# Swapping side chains on a nanobody against an Hpt domain

The target was an Hpt domain-containing protein from Aestuariicella hydrocarbonica.

Target sequence: MQSAVLEEFRRCADPYVEELSVAIAGQDRSGVRALAHKLKSSCRAIGASALGDQCEVLEQLAEDGSWDKLQALELRVQLLMAKVIEAIDAVVDA

Starting nanobody (both chains numbered sequentially, without an antibody scheme): QVQLQESGGGLVQAGGSLRLSCAASGSITSDNLMGWYRQAPGKQREFVAISLSRSTISAGSVKGRFTISRDNAKNTVYLQMNSLEPEDTAVYYCNVVTDDSPYWGQGTQVTVSA

This is the structural model for those sequences.
């Protein structure tokens, strides 16, 4: 059921954002890559294409990108995640 | 083109509470992400909580103690901080994320004494 997949994504969203923030702050490139890959897969499962595409960019740049660029991508991921969460909450809580 | 005004910081005893406020003016709407970060001396800025118009995302380490809320009519975000501990001592920064530019406030100092 579509609602169950959305609820699962919603439950995992806060931990994903926090874990990504910790990996960026700790300059853990492999952690950033793994988290971006996992979130990308989750986004594709619910059709969150814009967020999924940003996660793919973050994944591709994780090992070689500058920390300034990775931090900017993190903020863009946060914005898009909040938009996805708002859409999920509107559907689930309606 | 976004101006941020933070307030509410100060010195508080461990176990106490503070409420931070950040008002945004300029070219923003309730569809822009607003949030709180903090930076302790010698550490990198860390995520605390973010809010879009009706949704919030918070760090696990502050859940149950800190609550982000937002008054969309005033483009103002709040951080209610309860059960404060000395390790919460930091400069707390408000930010707004638009399409391609973050804006940051000047920060407000929160100091929690034992």
């Amino acid at each position: 059921m579509q609602s169950a997949v959305l609820e699962e994504f919603r439950r995992c969203a806060d931990p994903y954002v926090e874990e990504l923030s910790v990996a960026i702050a700790g300059q853990d490139r492999s952690g950033v890559r793994a988290l971006a890959h996992k979130l990308k897969s989750s986004c594709r499962a619910i059709g969150a294409s814009a967020l999924g595409d940003q996660c793919e960019v973050l994944e591709q740049l994780a090992e070689d990108g500058s920390w300034d660029k990775l931090q900017a991508l993190e903020l863009r991921v946060q914005l898009l995640m909040a938009k996805v969460i708002e859409a999920i909450d509107a559907v689930v809580d309606a | 083109q976004v101006q941020l005004q933070e307030s509410g910081g100060g010195l508080v005893q461990a176990g106490g509470s503070l409420r931070l406020s950040c008002a945004a003016s300029g070219s923003i709407t309730s569809d822009n992400l607003m949030g709180w970060y903090r930076q302790a001396p010698g550490k990198q800025r860390e995520f605390v909580a973010i809010s879009l118009s009706r949704s919030t995302i918070s760090a696990g380490s502050v859940k149950g103690r800190f609550t982000i809320s937002r008054d969309n009519a005033k483009n103002t975000v709040y951080l209610q901080m309860n059960s404060l501990e000395p390790e919460d001592t930091a400069v707390y920064y408000c930010n707004v994320v638009t399409d391609d530019s973050p804006y940051w406030g000047q920060g407000t100092q929160v100091t929690v004494s034992a």

All structures and binding effects described here were predicted by computer, not measured in a laboratory.

## Step 1: Leu33Pro, Leu52Ser, Ser58Phe and Asp99Glu

Our model suggested that these swaps hindered recognition of the target. In CDR1, Leu33 had rested on target Gln78 and Leu79, whereas proline met Leu79, Ala82 and Lys83. In CDR2, Ser52 hydrogen-bonded to target Glu86 but gave up leucine's packing on Lys83. Phe58 kept a backbone bond to target Asp14, and Glu99 in CDR3 made one to Arg76. Despite some new packing elsewhere, Ser55 lost its bond to target Ala82, which may have contributed. The starting design remained the running best.

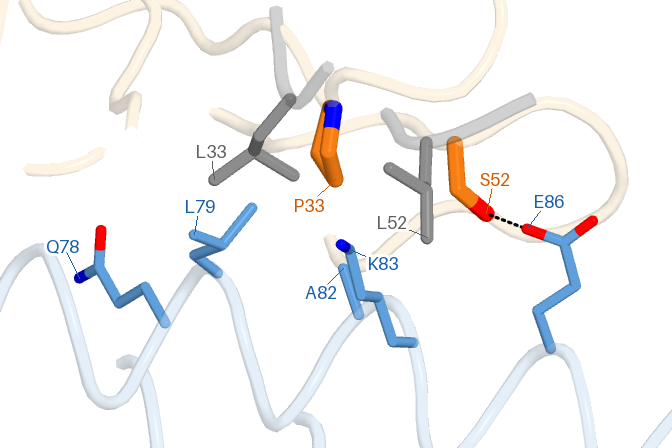
Leu33Pro and Leu52Ser near target Gln78, Leu79, Ala82, Lys83 and Glu86, with old side chains gray, new ones orange and target residues blue. These views use one predicted model apiece and draw its polar contacts as dashes; the description keeps to bonds found in a majority of the models.

## Step 2: Pro102Gln

Put simply, Pro102Gln was predicted to make the binder stick more tightly. This CDR3 proline had touched only target Leu75, while glutamine lay against Ala72 as well. Its longer, flexible, uncharged side chain probably covered more of the helix surface. The variant became the running best.

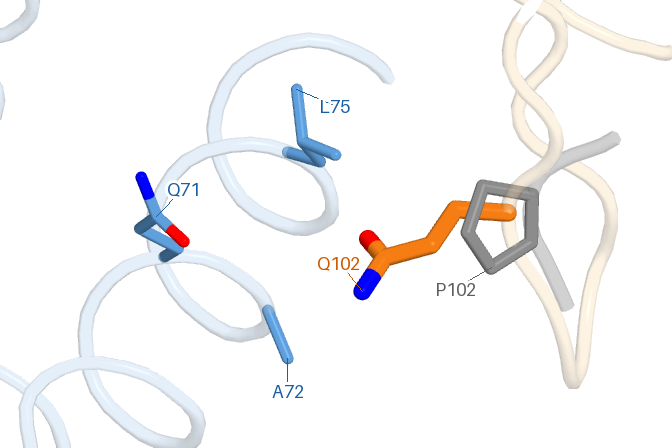
Pro102Gln beside target Gln71, Ala72 and Leu75.

## Step 3: Arg54Lys and Asp100Ala

With Arg54Lys and Asp100Ala, the modelled binder held the target about as firmly as before. Position 54 in CDR2 bonded to target Glu86 through its backbone, which lysine did equally well. Position 100 in CDR3 only grazed target Arg76 with either residue. Neither side chain seemed to do much work, and the running best stood.

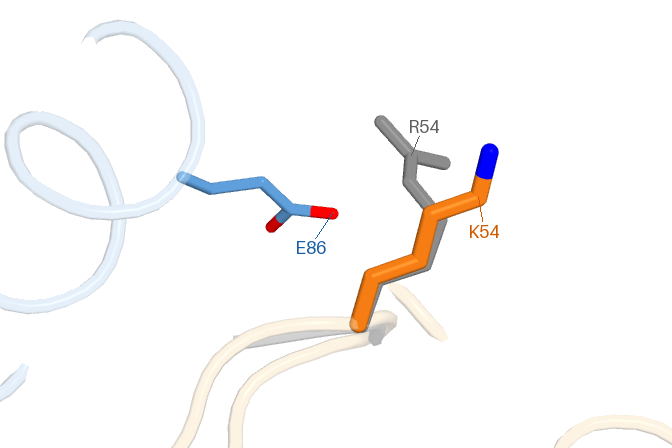
Arg54Lys next to target Glu86.

## Step 4: Ile50Arg, Ser53Thr, Ser55Ala and Thr56Ile

This CDR2 variant was expected to lose much of its affinity, and it had no reliable pose. Ile50 had packed on target Gln78, Ser53 had bonded to Glu86, Ser55 to the Ala82 backbone, and the Thr56 backbone to Arg10. Arginine may have crowded position 50, and alanine lacks serine's hydroxyl, but the causes could not be separated. None was kept.

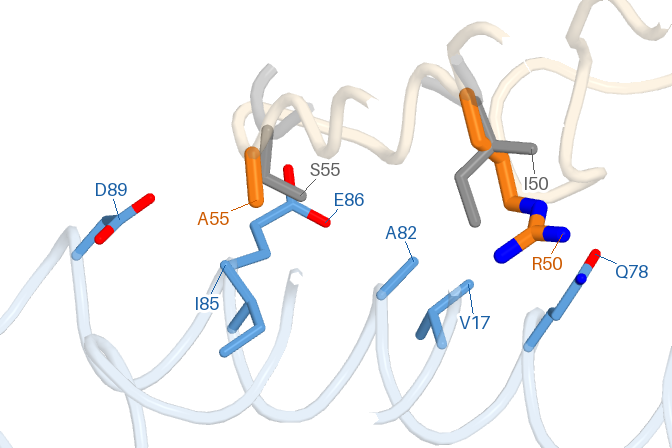
Ser55Ala and Ile50Arg, laid onto the earlier pose, with target Val17, Gln78, Ala82, Ile85, Glu86 and Asp89.

## Step 5: Leu52Asp

Leu52Asp sent predicted affinity sharply down, leaving no dependable pose. Leucine had lain across target Ala82, Lys83 and Glu86. Aspartate offers little nonpolar surface and would put a negative charge beside Glu86, so lost packing and repulsion were both plausible. Leucine stayed.

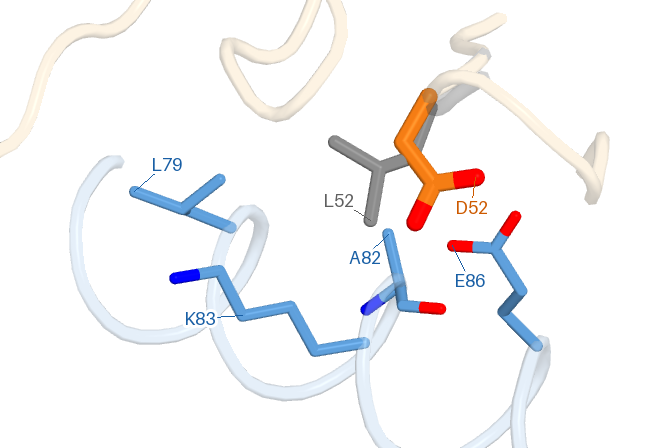
Leu52Asp, laid onto the earlier pose, near target Leu79, Ala82, Lys83 and Glu86.

## Step 6: Ala59Val and Asp100Ser

Against the target, this form was predicted to perform far worse than the running best, and it could not be placed with confidence. Ala59 in CDR2 had sat against target Glu18, where branched valine might not fit. Since position 100 had tolerated alanine, Ala59Val was the likelier cause, though it was never tested alone. Both were dropped.

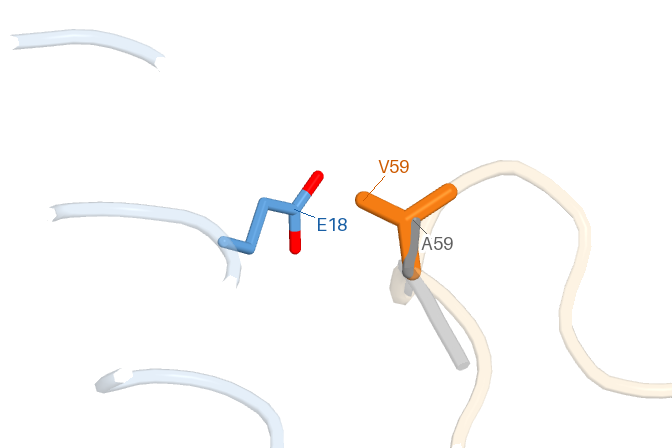
Ala59Val, laid onto the earlier pose, beside target Glu18.

## Step 7: Leu52Ile, Ser53Tyr, Ser58Tyr and Asp100Gly

The model indicated that these swaps severely hindered recognition, and it found no convincing pose. Bulky tyrosines replaced small serines that had bonded to target Glu86 and Asp14, while isoleucine changed the shape resting on Ala82 and Lys83. Crowding along CDR2 was one possible reason. The running best was unchanged.

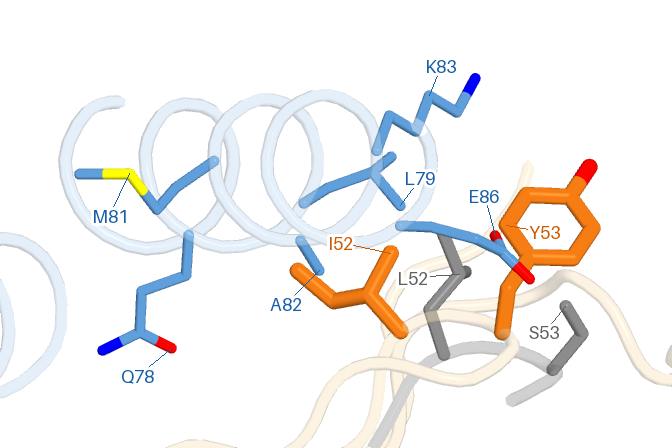
Leu52Ile and Ser53Tyr, laid onto the earlier pose, with target Gln78, Leu79, Met81, Ala82, Lys83 and Glu86.

## Step 8: Leu33Phe and Asp99Met

In short, this pair was computed to make the binder stick much less tightly. The binder also took a different pose. Phe33 left target Gln78 and Leu79 for Ala48, Ala50, Leu80 and Val84, and Met99 traded a backbone bond to Arg76 for packing on Gln54. New hydrophobic contacts evidently did not make up for the original arrangement, and the pair was discarded.

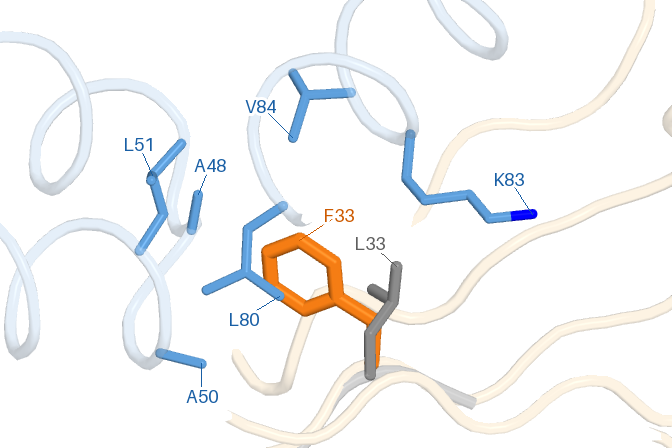
Leu33Phe, with the old binder laid onto the new pose, near target Ala48, Ala50, Leu51, Leu80, Lys83 and Val84.

## Step 9: Leu33Thr, Ser58His, Ala59Arg and Ser101Gln

With these swaps, the binder was predicted to hold the target far less firmly, in no well-defined pose. Threonine offered less hydrophobic surface to target Leu79, and histidine and arginine added bulk near Asp14 and Glu18. Any attraction between Arg59 and those acids did not rescue the set. Ser101 had made no lasting contact. Nothing was carried forward.

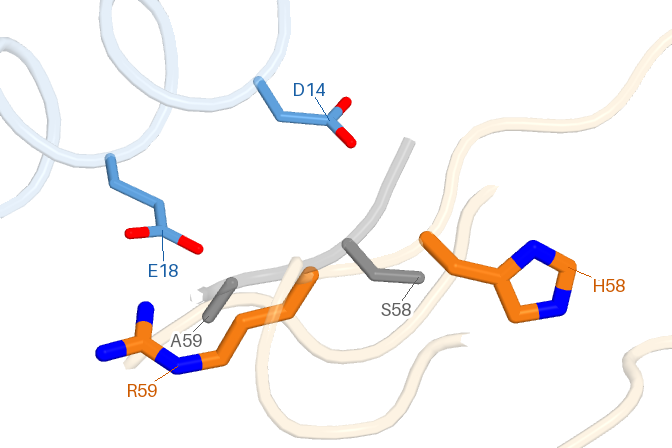
Ala59Arg and Ser58His near target Asp14 and Glu18.

## Step 10: Leu52Ile, Arg54Gly, Ser58Tyr and Asp100Tyr

This variant was expected to lose a great deal of affinity, and its pose was uncertain. Glycine could have loosened the backbone that bonded to target Glu86. The set also shared Leu52Ile and Ser58Tyr with step 7, casting suspicion on them without isolating either. It was set aside.

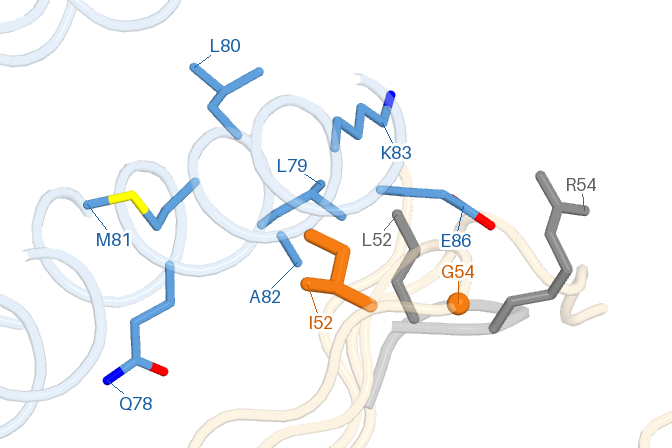
Leu52Ile and Arg54Gly, laid onto the earlier pose, with target Gln78, Leu79, Leu80, Met81, Ala82, Lys83 and Glu86.

## Step 11: Leu52Lys, Ser53Glu, Arg54Val and Ile57Val

Computed affinity fell steeply with these CDR2 swaps, and no trustworthy pose emerged. Glu53 put an acid where serine had bonded to target Glu86. Val57 shortened a side chain that had packed on target Asp14, Val17 and Met81. Either could have masked whatever Lys52 did, so the set said little about that swap. The running best stood.

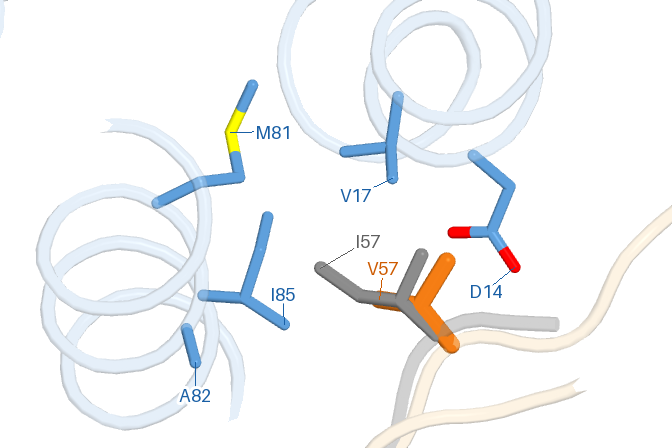
Ile57Val, laid onto the earlier pose, among target Asp14, Val17, Met81, Ala82 and Ile85.

## Step 12: Ile50Val and Asp99Glu

Against the target, this form performed better than the running best in the predictions. Glu99 kept the backbone bond to target Arg76 and, one carbon longer than aspartate, formed a salt bridge with Lys83. Val50 drew back from target Gln78, while Ile57 gained packing on Ala82 and Ile85, perhaps because CDR2 settled closer. Asp99Glu had also been in the unsuccessful step 1, so the credit belonged to the pair. Both entered the running best.

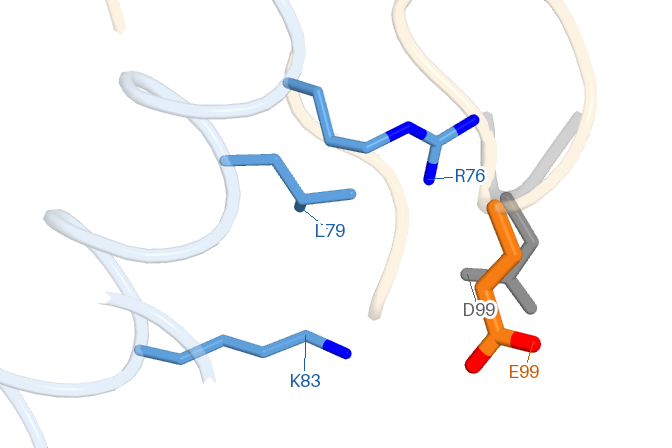
Asp99Glu with target Arg76, Leu79 and Lys83.

## Step 13: Ser58Tyr and Gln102Glu

Our model suggested that this pair greatly hindered recognition, with no reliable pose remaining. Glutamate put a charge where Gln102 had lain against nonpolar target Ala72 and Leu75. Tyr58, at the backbone bond to target Asp14, had already appeared in two poorly ranked sets. Either might have been responsible, and neither was kept.

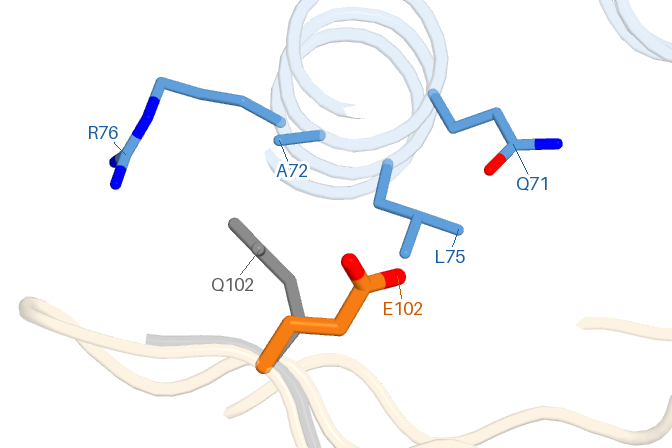
Gln102Glu, laid onto the earlier pose, near target Gln71, Ala72, Leu75 and Arg76.

## Step 14: Asp31Ser, Leu52Pro, Ser53Arg and Ser55Thr

Put simply, these swaps were predicted to make the binder stick far less tightly, and its placement became unclear. Asp31 in CDR1 had only brushed target Leu79 and Lys83, but the other positions all met Glu86. Proline restricts the backbone and may have distorted this part of CDR2, although no swap was isolated. The set was rejected.

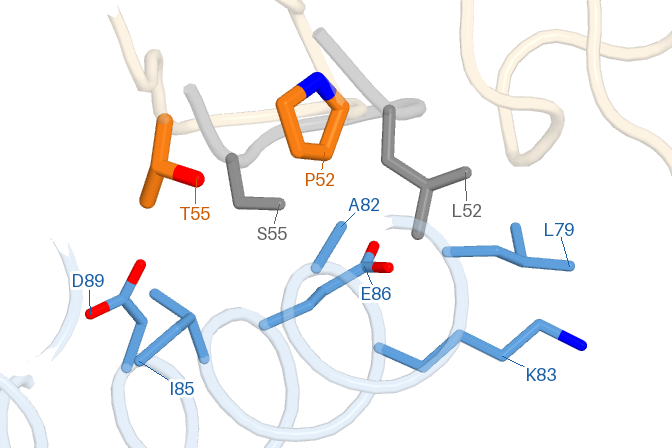
Ser55Thr and Leu52Pro with target Leu79, Ala82, Lys83, Ile85, Glu86 and Asp89.

## Step 15: Val50Asp and Ser55His

With Val50Asp and Ser55His, the modelled binder held the target much less firmly and had no settled pose. Ser55 had nestled against target Ala82, Ile85 and Glu86, where a ring might not fit. Val50 hardly reached target Gln78, but a charge there may have been difficult to bury. Both were dropped.

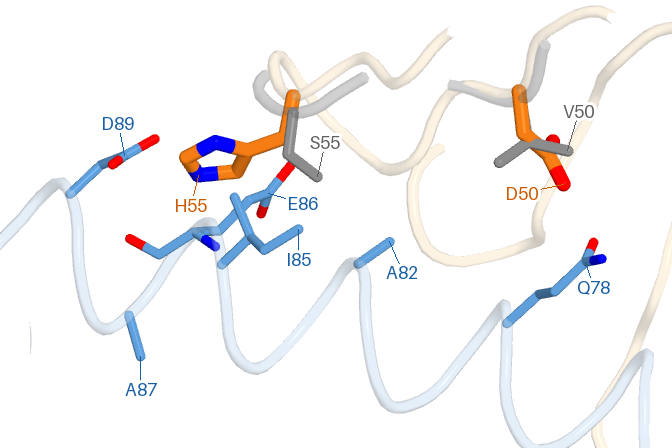
Ser55His and Val50Asp, laid onto the earlier pose, with target Gln78, Ala82, Ile85, Glu86, Ala87 and Asp89.

## Step 16: Glu99Phe

The Glu99Phe variant was expected to lose much of its affinity, and no credible pose was found. Glutamate had bonded to target Arg76 through its backbone and to Lys83 through its charge. A bulky, neutral ring cannot form that salt bridge and probably suited these basic surroundings poorly. Glutamate stayed.

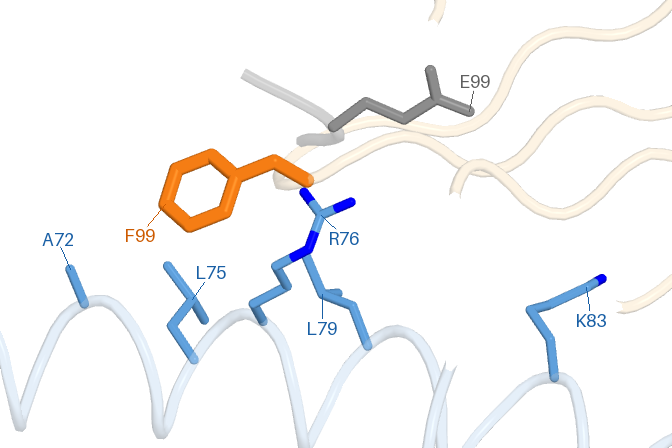
Glu99Phe near target Ala72, Leu75, Arg76, Leu79 and Lys83.

## Step 17: Leu33Ile and Ser55Asp

Predicted affinity dropped sharply for this pair, which lacked a dependable pose. Aspartate brought a negative charge to a position touching target Glu86, making repulsion plausible. Isoleucine branches closer to the backbone than leucine and may have fitted target Gln78 and Leu79 less well. Neither was retained.

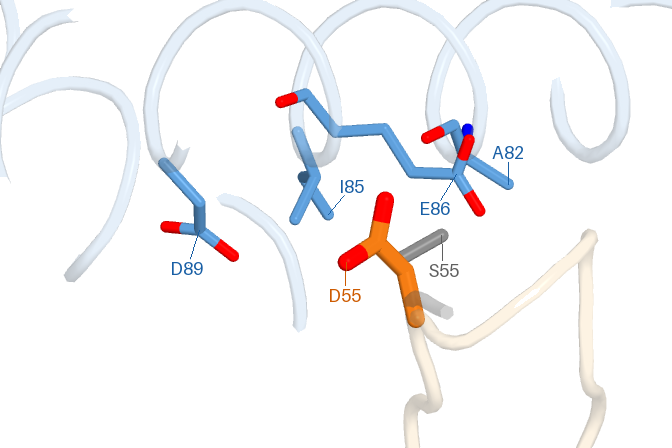
Ser55Asp, laid onto the earlier pose, beside target Ala82, Ile85, Glu86 and Asp89.

## Step 18: Leu52Arg, Ser55Thr, Thr98Ser and Ser101Ala

Against the target, this form was computed to outperform the running best. Arg52 preserved leucine's packing on target Ala82 and Lys83 and added a salt bridge with Glu86. Thr55 packed on target Ala82 and Ile85 without serine's hydrogen bonds, and Ser53 and Arg54 lost their bonds to Glu86. In CDR3, position 98 still only skimmed target Leu79, and position 101 made no lasting contact.

The salt bridge plausibly outweighed the lost bonds, though Leu52Arg was never tested alone. Ser55Thr had also been in step 14, so it was at least tolerable with different partners. All four swaps entered the running best.

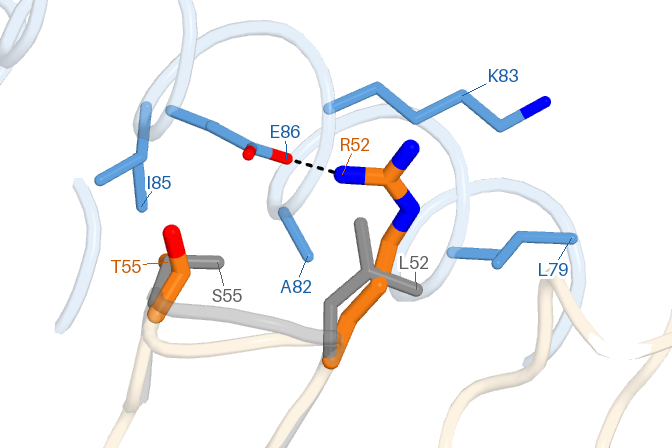
Leu52Arg and Ser55Thr with target Leu79, Ala82, Lys83, Ile85 and Glu86.

## Step 19: Asp31Ala, Leu33Phe, Ile57Leu and Asn95Asp

The model suggested that these swaps strongly hindered recognition, and it gave no reliable pose. Asp31 had by then formed a salt bridge with target Lys83, which alanine cannot make. Phe33 enlarged the side chain on target Gln78 and Leu79, Leu57 reshaped the one spanning Val17, Met81 and Ile85, and Asp95 added charge near Leu75. Any could have contributed, and none was kept.

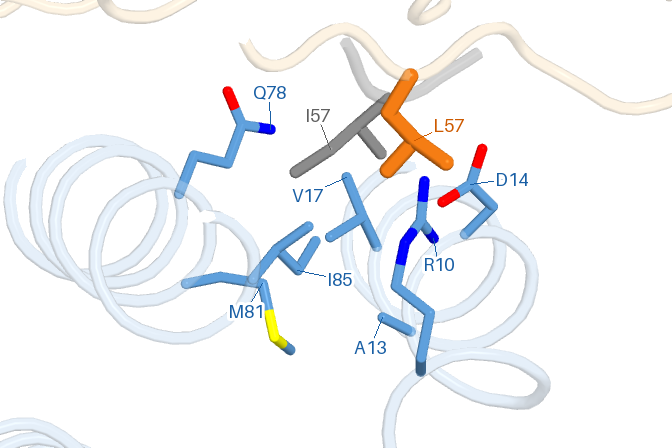
Ile57Leu, laid onto the earlier pose, among target Arg10, Ala13, Asp14, Val17, Gln78, Met81 and Ile85.

## The resulting design

The overall best came from step 18 and carried Ile50Val, Leu52Arg, Ser55Thr, Thr98Ser, Asp99Glu, Ser101Ala and Pro102Gln. It was predicted to bind far better than the starting design, with a confidently modelled interface.

Final sequence: QVQLQESGGGLVQAGGSLRLSCAASGSITSDNLMGWYRQAPGKQREFVAVSRSRTTISAGSVKGRFTISRDNAKNTVYLQMNSLEPEDTAVYYCNVVSEDAQYWGQGTQVTVSA

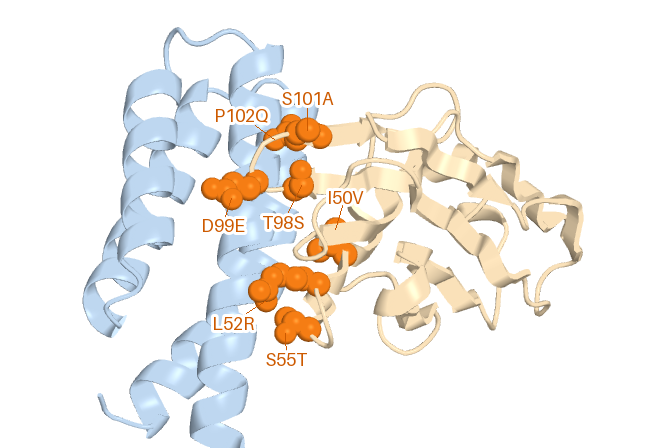
The whole final complex, with the target pale blue, the binder pale orange and side chains that differ from the start as orange spheres.

## What this target wants from a binder

The predictions favored close nonpolar packing on the target's helices. Binder Ile57 lay across target Val17, Met81, Ala82 and Ile85, and Leu33 covered Gln78 and Leu79. Every variant replacing either fared worse, though always alongside other swaps. Binder Tyr37, Val97 and Trp104 gathered on target Leu75, with Tyr37 also hydrogen-bonding to Gln78, while Phe47 rested on Val17 and Glu18. At binder position 102, neutral glutamine, which reached target Ala72, gave the only gain traceable to a single swap.

Around this packing, the predictions favored complementary charges: binder Arg52 for target Glu86, Lys63 for Asp14, and an acid for Lys83. That acid was Glu99 in step 12 and Asp31 in the final model. Small residues appeared to suit binder positions 53, 55, 58 and 59, with the backbones of Ser58 and Gly60 bonding to target Asp14 and Glu18.

The clearest things to avoid were aspartate at binder position 52 and phenylalanine at 99, each of which caused a large predicted loss alone. Less certainly, the predictions argued against other acids near target Glu86, charge at binder position 50, and bulk at the small CDR2 positions.